The target is the cellobiose-specific IIB component of a PTS system from Bacillaceae.

Target sequence: MKRILLACSAGMSTSMVVSKMKKAAETLGEEYYIYAIPEGAIEEELQAHHDEVVVIMLGPQVRFARRATEKRAAPYGIPVDVMDVRLYGTADGEKLLQKALQLAKQRQ

Starting nanobody (VHH), numbered sequentially along the chain: EVKLVESGGGLVQPGGSLRLSCAASGSTSSIFIMGWYRQTPGKQRDLVADIDKDGYTMYGDSVKGRFTISRDNTKNTVYLQMNSLKPEDTAVYYCYGMTRPGVLYWGQGTQVTVSS

Backbone model:
Amino acid sequence: MKRILLACSAGMSTSMVVSKMKKAAETLGEEYYIYAIPEGAIEEELQAHHDEVVVIMLGPQVRFARRATEKRAAPYGIPVDVMDVRLYGTADGEKLLQKALQLAKQRQ
Amino acid sequence: EVKLVESGGGLVQPGGSLRLSCAASGSTSSIFIMGWYRQTPGKQRDLVADIDKDGYTMYGDSVKGRFTISRDNTKNTVYLQMNSLKPEDTAVYYCYGMTRPGVLYWGQGTQVTVSS
């Protein structure tokens, strides 16, 4: 099962984003495991699940970690991006999912 | 309960400069990210620039190299220096702030018009 990994520092907005992205994924007809972990847990998560993770989306609150996360994900070809502040703050799951899938398709 | 007030918008010729200010009041210690989005009629708001309390900045691709965001922590104010302005920079510029939990606040907007 393909994984869409969200990484954040925590917060109710992140839980809402995951819920809204799951709802949007149901209309696409493909199964995705969409979940969030603390930013500090990314390296262990990639060691365990890099074959399944297709994209990493960082919450705006942990955007300082973008470069380091890109380096950790680079050996696996996993794209990394920071969620748009407006989309994150309004929990726009449909547009966040569309962006995540666009990035996942750019893997090579 | 944060209030954001923009100032500094107006009419300017192509190639000119403007400086926008956004002053935050209320529970300002809770604001982590401050910056601007802009909106042209019929389109969604696009990121212009923002800066967090740690000094990390982000810029929209179309403004990189021309716009500079800065923050004065003592005044709870962010500034956007807009240089080399182009007609496509014409928009309503909205100040925004986001708390660490992710709560968004928006200002009322200030019009910037770049036209000869």

All structures here are modeled, and every verdict on binding is predicted from a score of the modeled interface, not measured.

The first step makes three substitutions in the nanobody, I33->E/M58->Y/Y96->W. In the starting design, our initial reference, I33 in CDR1 rests against the target's P60 and R63, M58 in CDR2 against its R63, and Y96 in CDR3 against its V85. Predicted affinity falls, and the variant cannot be placed reliably on the target. A charge in a packed position or the added bulk of the two aromatics could be responsible, but the effects cannot be separated.

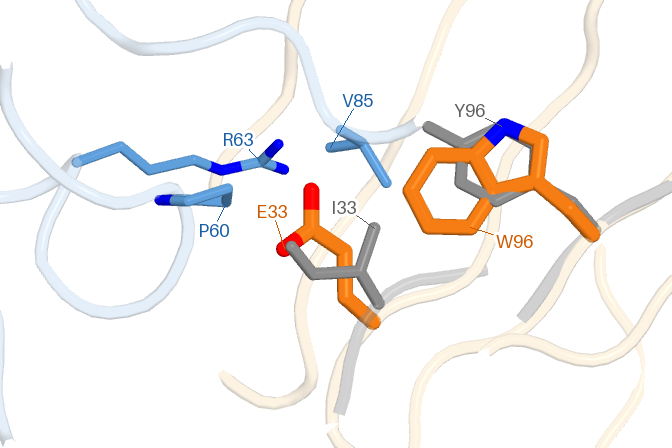
I33->E and Y96->W laid onto the reference pose, with old side chains in gray, new ones in orange and target residues P60, R63 and V85 in blue. Each close-up shows one of several predicted models, with close polar atoms joined by dashes; some don't hold up in repeat predictions, and the text doesn't count them.

Next is L104->R, at a CDR3 leucine that lies against the target's V85, R86 and G89. The substitution is predicted to impair binding. There is no trustworthy pose to inspect, but it plausibly gives up nonpolar packing while bringing a positive charge close to that of R86.

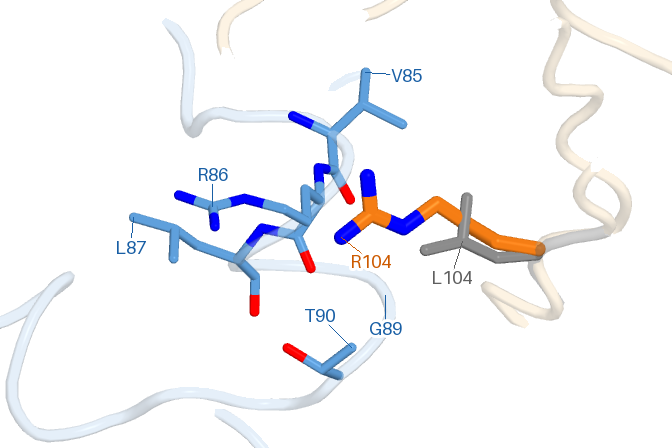
L104->R laid onto the reference pose, beside target residues V85, R86 and G89.

D52->L replaces a CDR2 aspartate that forms a salt bridge with the target's R63. By the score, the variant is inferior to the reference, and its placement is uncertain. Leucine branches much as aspartate does but cannot pair with arginine, so the missing charge may be part of the cost.

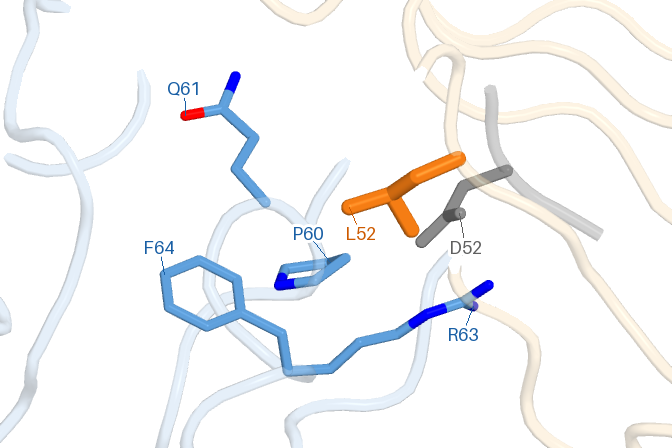
D52->L with target residues P60, Q61, R63 and F64.

The following step combines F32->Y/D52->E/R100->S. F32 in CDR1 leans on the target's Q61, D52 pairs with its R63, and R100 in CDR3 has a backbone hydrogen bond to Q61. Predicted affinity drops, with no dependable model of the complex. Glutamate keeps the charge at 52, so its extra length may matter, though either of the other substitutions could equally explain the loss.

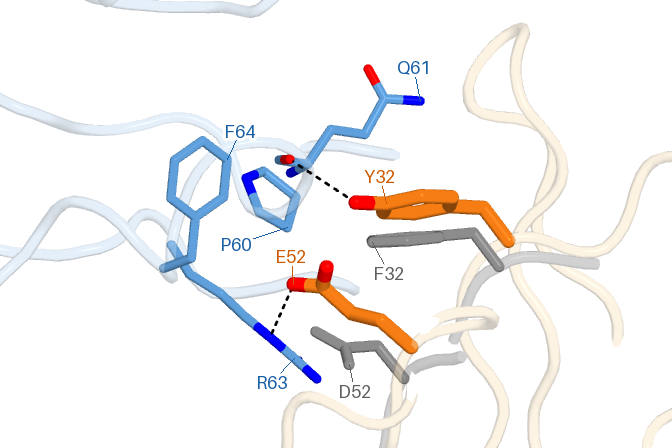
D52->E and F32->Y near target residues P60, Q61, R63 and F64.

Y56->T changes a CDR2 tyrosine that sits against the target's F64 and makes a backbone hydrogen bond to its R63. This scores below the reference. The new contacts are unresolved, but a short, beta-branched threonine probably covers the phenylalanine ring poorly.

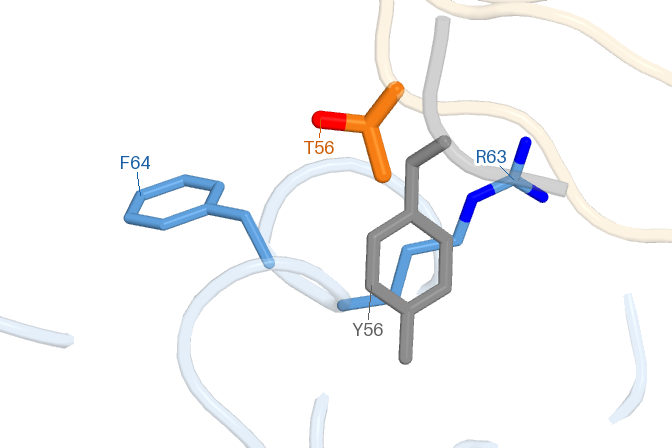
Y56->T beside target residues R63 and F64.

Y56->A/M58->Q/Y96->F alters three side chains that meet the target's F64, R63 and V85, respectively. Together they are predicted to impair binding, and no convincing pose emerges. Cutting position 56 back to a methyl group is a reasonable suspect given the threonine result, although this step does not test it alone.

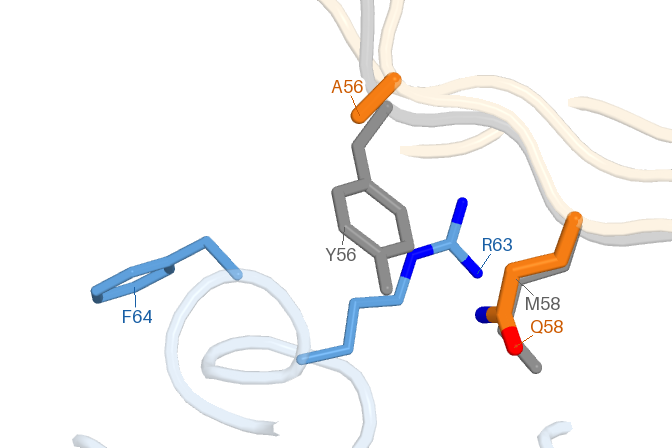
M58->Q and Y56->A laid onto the reference pose, with target residues R63 and F64.

With I33->D/Y56->W/G102->N, each CDR receives a substitution. I33 contacts the target's P60 and R63, Y56 its R63 and F64, and G102 only grazes its S13, Q61, Y88 and G89. Predicted affinity falls. The pose is too uncertain to show why: aspartate may be costly to bury, tryptophan may be too large, or the CDR3 loop may need glycine's flexibility.

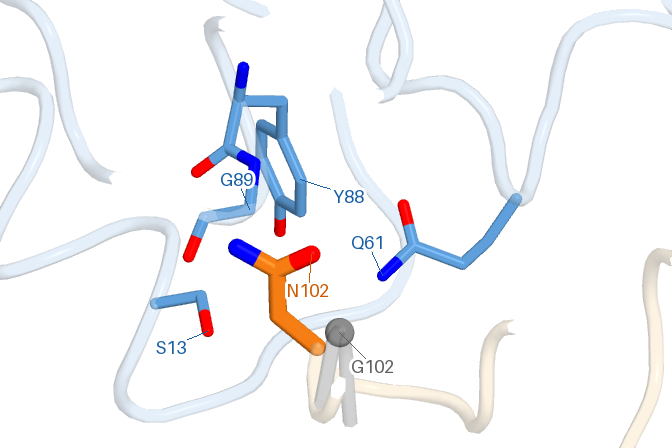
G102->N laid onto the reference pose, among target residues S13, Q61, Y88 and G89.

Then comes T28->I/M58->R/L104->A. T28 in CDR1 has no consistent contact with the target, whereas M58 touches the target's R63 and L104 its V85, R86 and G89. The combination is inferior by the score and has no well-defined binding mode. Repulsion between the new arginine and R63 is one candidate cause, and reduced packing at 104 is another.

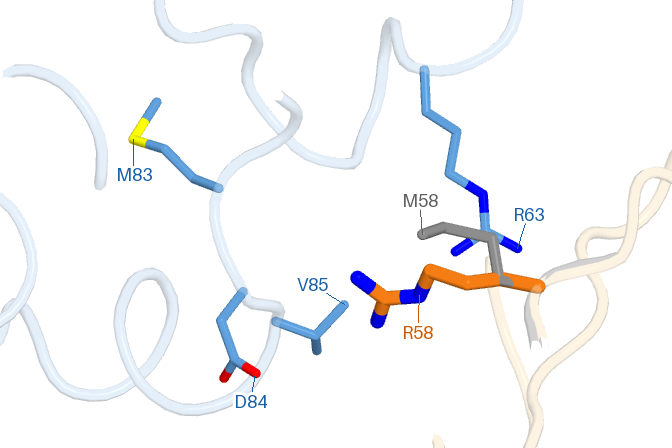
M58->R laid onto the reference pose, with target residues R63, M83, D84 and V85.

I33->M changes only the isoleucine that lies against the target's P60 and R63. Predicted affinity goes down, and the model does not settle on a pose. Since methionine is also nonpolar, hydrophobicity alone seems insufficient here, and the compact, branched shape of isoleucine may be what fits.

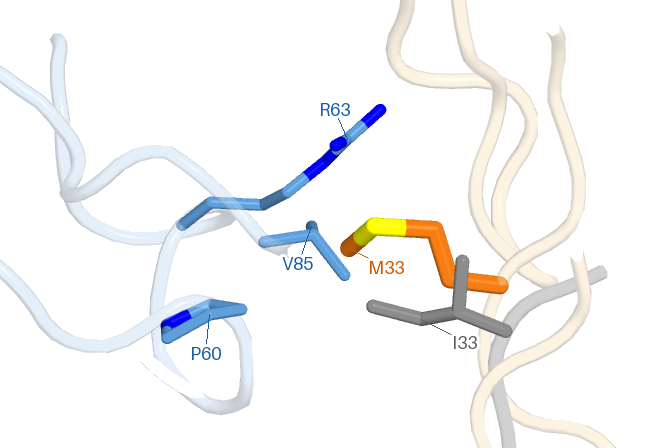
I33->M with target residues P60, R63 and V85.

L104->A, now on its own, shortens the leucine facing the target's V85, R86 and G89. It is predicted to impair binding, again without a reliable structure. With both arginine and alanine scoring below leucine, the likely need is for enough nonpolar bulk to reach this helical stretch of the target.

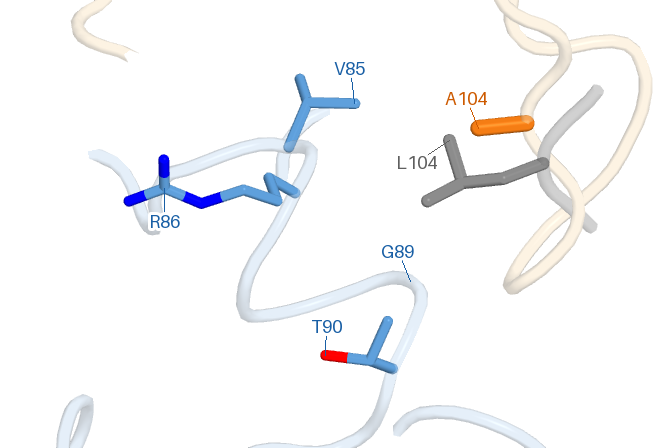
L104->A beside target residues V85, R86, G89 and T90.

Y56->L puts an aliphatic side chain in place of the ring that meets the target's F64, next to the backbone hydrogen bond with its R63. Predicted affinity is essentially unchanged, so the starting design remains the reference. Leucine preserves both contacts. Set beside the threonine result, this suggests that position 56 needs a reasonably large hydrophobic group, but not necessarily a ring or a hydroxyl.

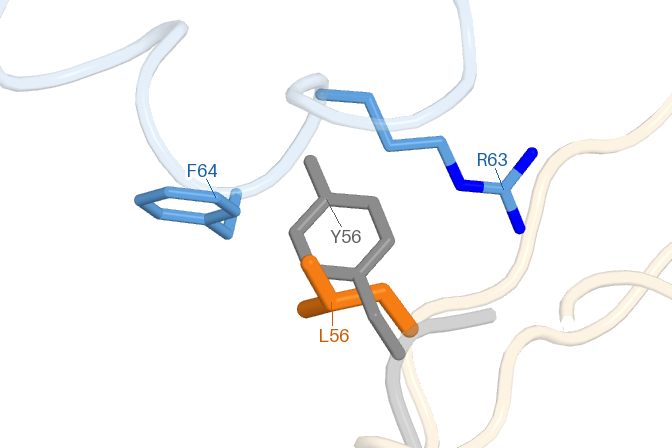
Y56->L with target residues R63 and F64.

I33->N swaps the isoleucine against the target's P60 and R63 for a small amide. The variant is inferior by the score, and its contacts cannot be modeled with confidence. A polar group probably pays to shed its water here while packing less well against the proline ring, a reading that also fits the losses in the combinations carrying glutamate or aspartate at 33.

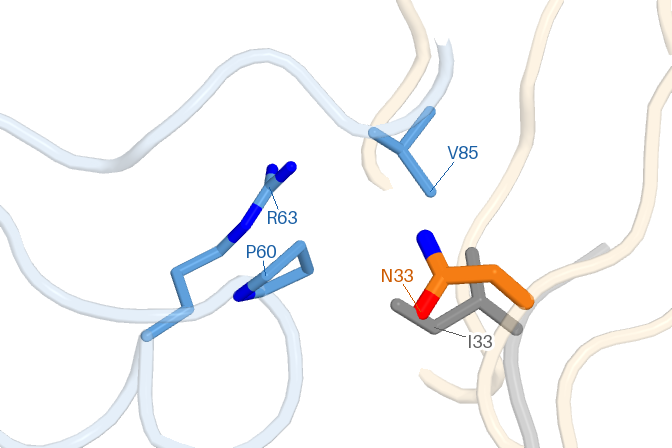
I33->N with target residues P60, R63 and V85.

The next step is T57->F/Y96->F/R100->Y. T57 in CDR2 makes no lasting target contact, Y96 touches the target's V85, and R100 has its backbone hydrogen bond to the target's Q61. Predicted affinity rises sharply, and all three substitutions pass into the new reference.

Y100 keeps the backbone bond, adds a hydrogen bond to the target's S9 and packs against its M12 and Q61. F96 still meets V85, while F57 only brushes R63. Elsewhere, the nanobody's I33 gains contact with V85, and its Y56 loses the backbone bond to R63. Tyrosine at 100 offers an appealing explanation, with a ring for packing and a hydroxyl for hydrogen bonding, but none of the three is tested alone, so the gain belongs to the set.

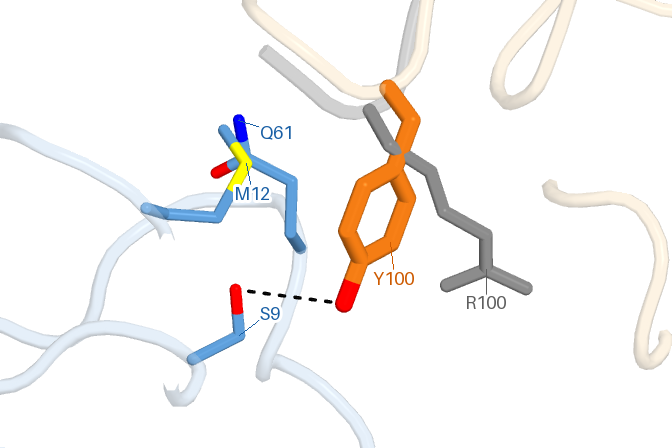
R100->Y with target residues S9, M12 and Q61.

P101->A replaces a CDR3 proline that, in the new reference, only skims the target's M12 and Q61. This is predicted to improve binding, and alanine joins the reference. It makes the same faint contacts, so they do not explain the gain. Releasing proline's constraint on the backbone may let the loop around the neighboring Y100 sit more comfortably.

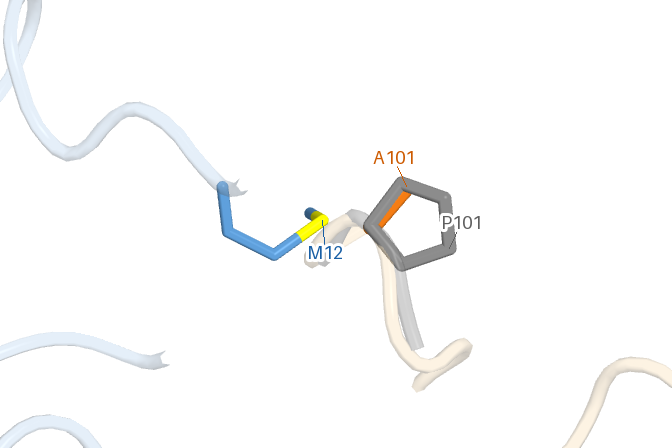
P101->A beside target residue M12.

M98->L changes a CDR3 methionine nestled among the target's P60, Q61, V85 and Y88. Predicted affinity falls steeply, so methionine stays. Leucine still reaches P60, V85 and Y88, but not Q61. The nanobody's I33 also loses its contact with V85, and its Y100 loses both hydrogen bonding and packing with S9, although A101 gains a backbone hydrogen bond to the target's S13. The slender, flexible methionine seems to fit a space where a branched side chain unsettles the surrounding contacts.

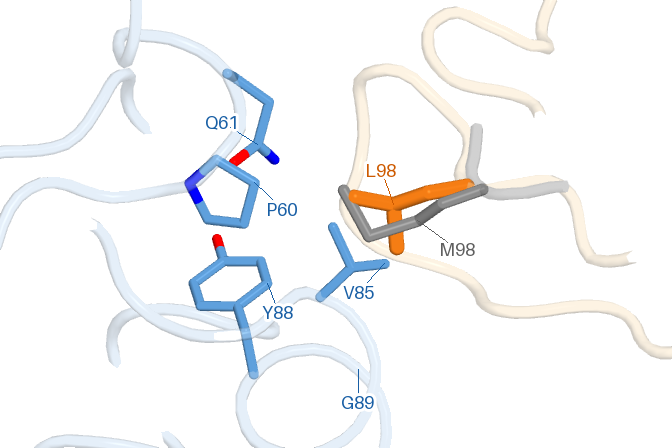
M98->L among target residues P60, Q61, V85 and Y88.

F96->L exchanges the ring resting on the target's V85 for a smaller aliphatic group. By the score, this design is superior, and it becomes the reference. L96 has the same partner, V85, so no new contact accounts for the difference. Leucine may simply fit against the valine with less crowding.

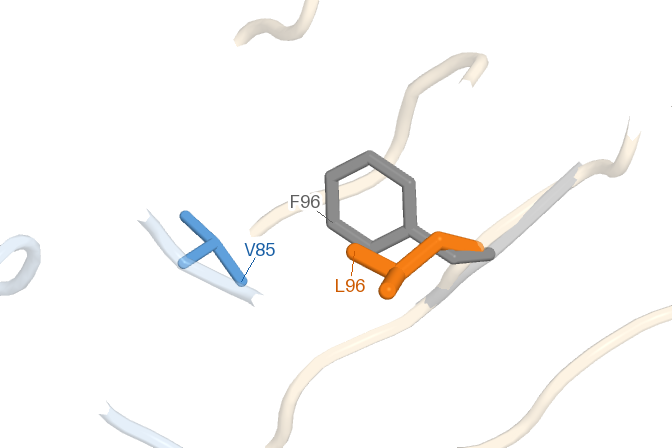
F96->L beside target residue V85.

D50->F puts an aromatic ring in place of a CDR2 aspartate that forms a salt bridge with the target's R63. It is predicted to impair binding severely, and the aspartate is retained. No reliable pose is available, but phenylalanine cannot balance the arginine's charge and may also be too bulky for the space.

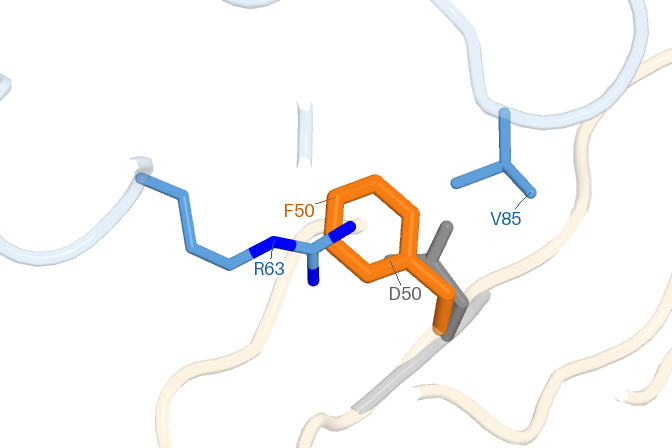
D50->F laid onto the reference pose, with target residues R63 and V85.

A101->W greatly enlarges the alanine that lightly touches the target's M12 and Q61. Predicted affinity holds about level, and the reference keeps alanine. Tryptophan makes only glancing contact with the target's G11, S13 and Q61, suggesting that there is room here but little for a large ring to grip. Similar scores for such different side chains fit the idea that the earlier gain comes from removing proline.

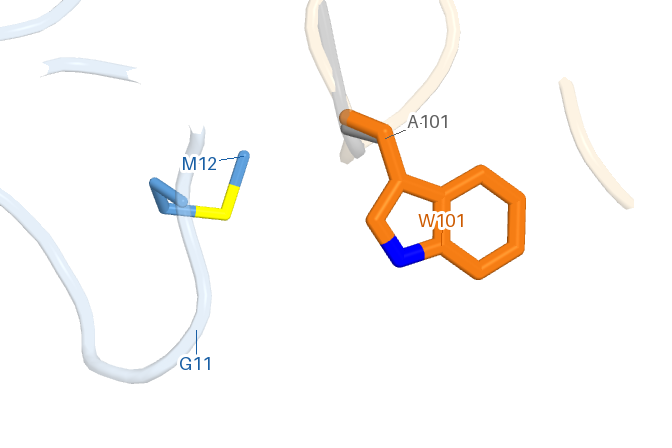
A101->W near target residues G11 and M12.

The best design carries T57->F/Y96->L/R100->Y/P101->A. Its predicted affinity is far above that of the start, and its interface is modeled with confidence.

Final sequence: EVKLVESGGGLVQPGGSLRLSCAASGSTSSIFIMGWYRQTPGKQRDLVADIDKDGYFMYGDSVKGRFTISRDNTKNTVYLQMNSLKPEDTAVYYCLGMTYAGVLYWGQGTQVTVSS

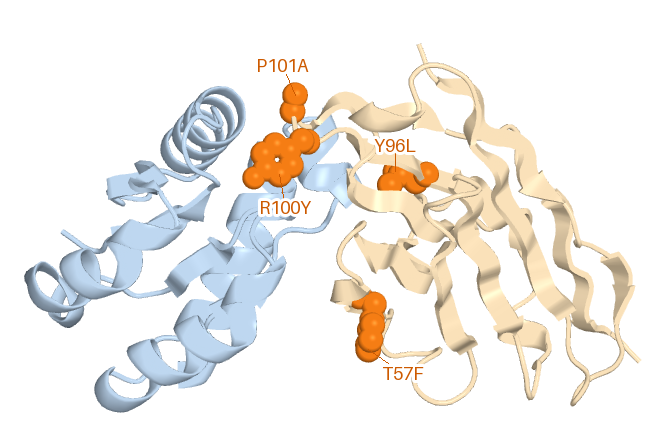
The whole final complex, with the target in pale blue, the nanobody in pale orange and the side chains that differ from the start as orange spheres.

Against this target, the predictions favor closely fitted nonpolar side chains around its P60, Q61 and V85: isoleucine at nanobody position 33, methionine at 98 and leucine rather than an aromatic at 96. Leucine at 104 covers the target's R86 and G89, and either tyrosine or leucine at 56 suits its F64. The target's R63 calls for aspartate at 50. Aspartate at 52 is also worth keeping, although its salt bridge is not among the final model's contacts.

At the edge of the site, the best-scoring designs have tyrosine at 100 reaching the target's S9 and Q61, followed by alanine or tryptophan rather than proline. The final model also uses the nanobody's framework, untested by substitution: Y37 meets the target's D84, V85 and R86, Q44 its R86 and K95, and R45 and W106 its R86.

The predictions argue against replacing the aspartates near the target's R63 with hydrophobic groups, putting polar or charged residues at 33 or 104, or using small side chains at 56 or 104. Even swaps between nonpolar residues score poorly at 33 and 98, where shape appears to matter along with hydrophobicity.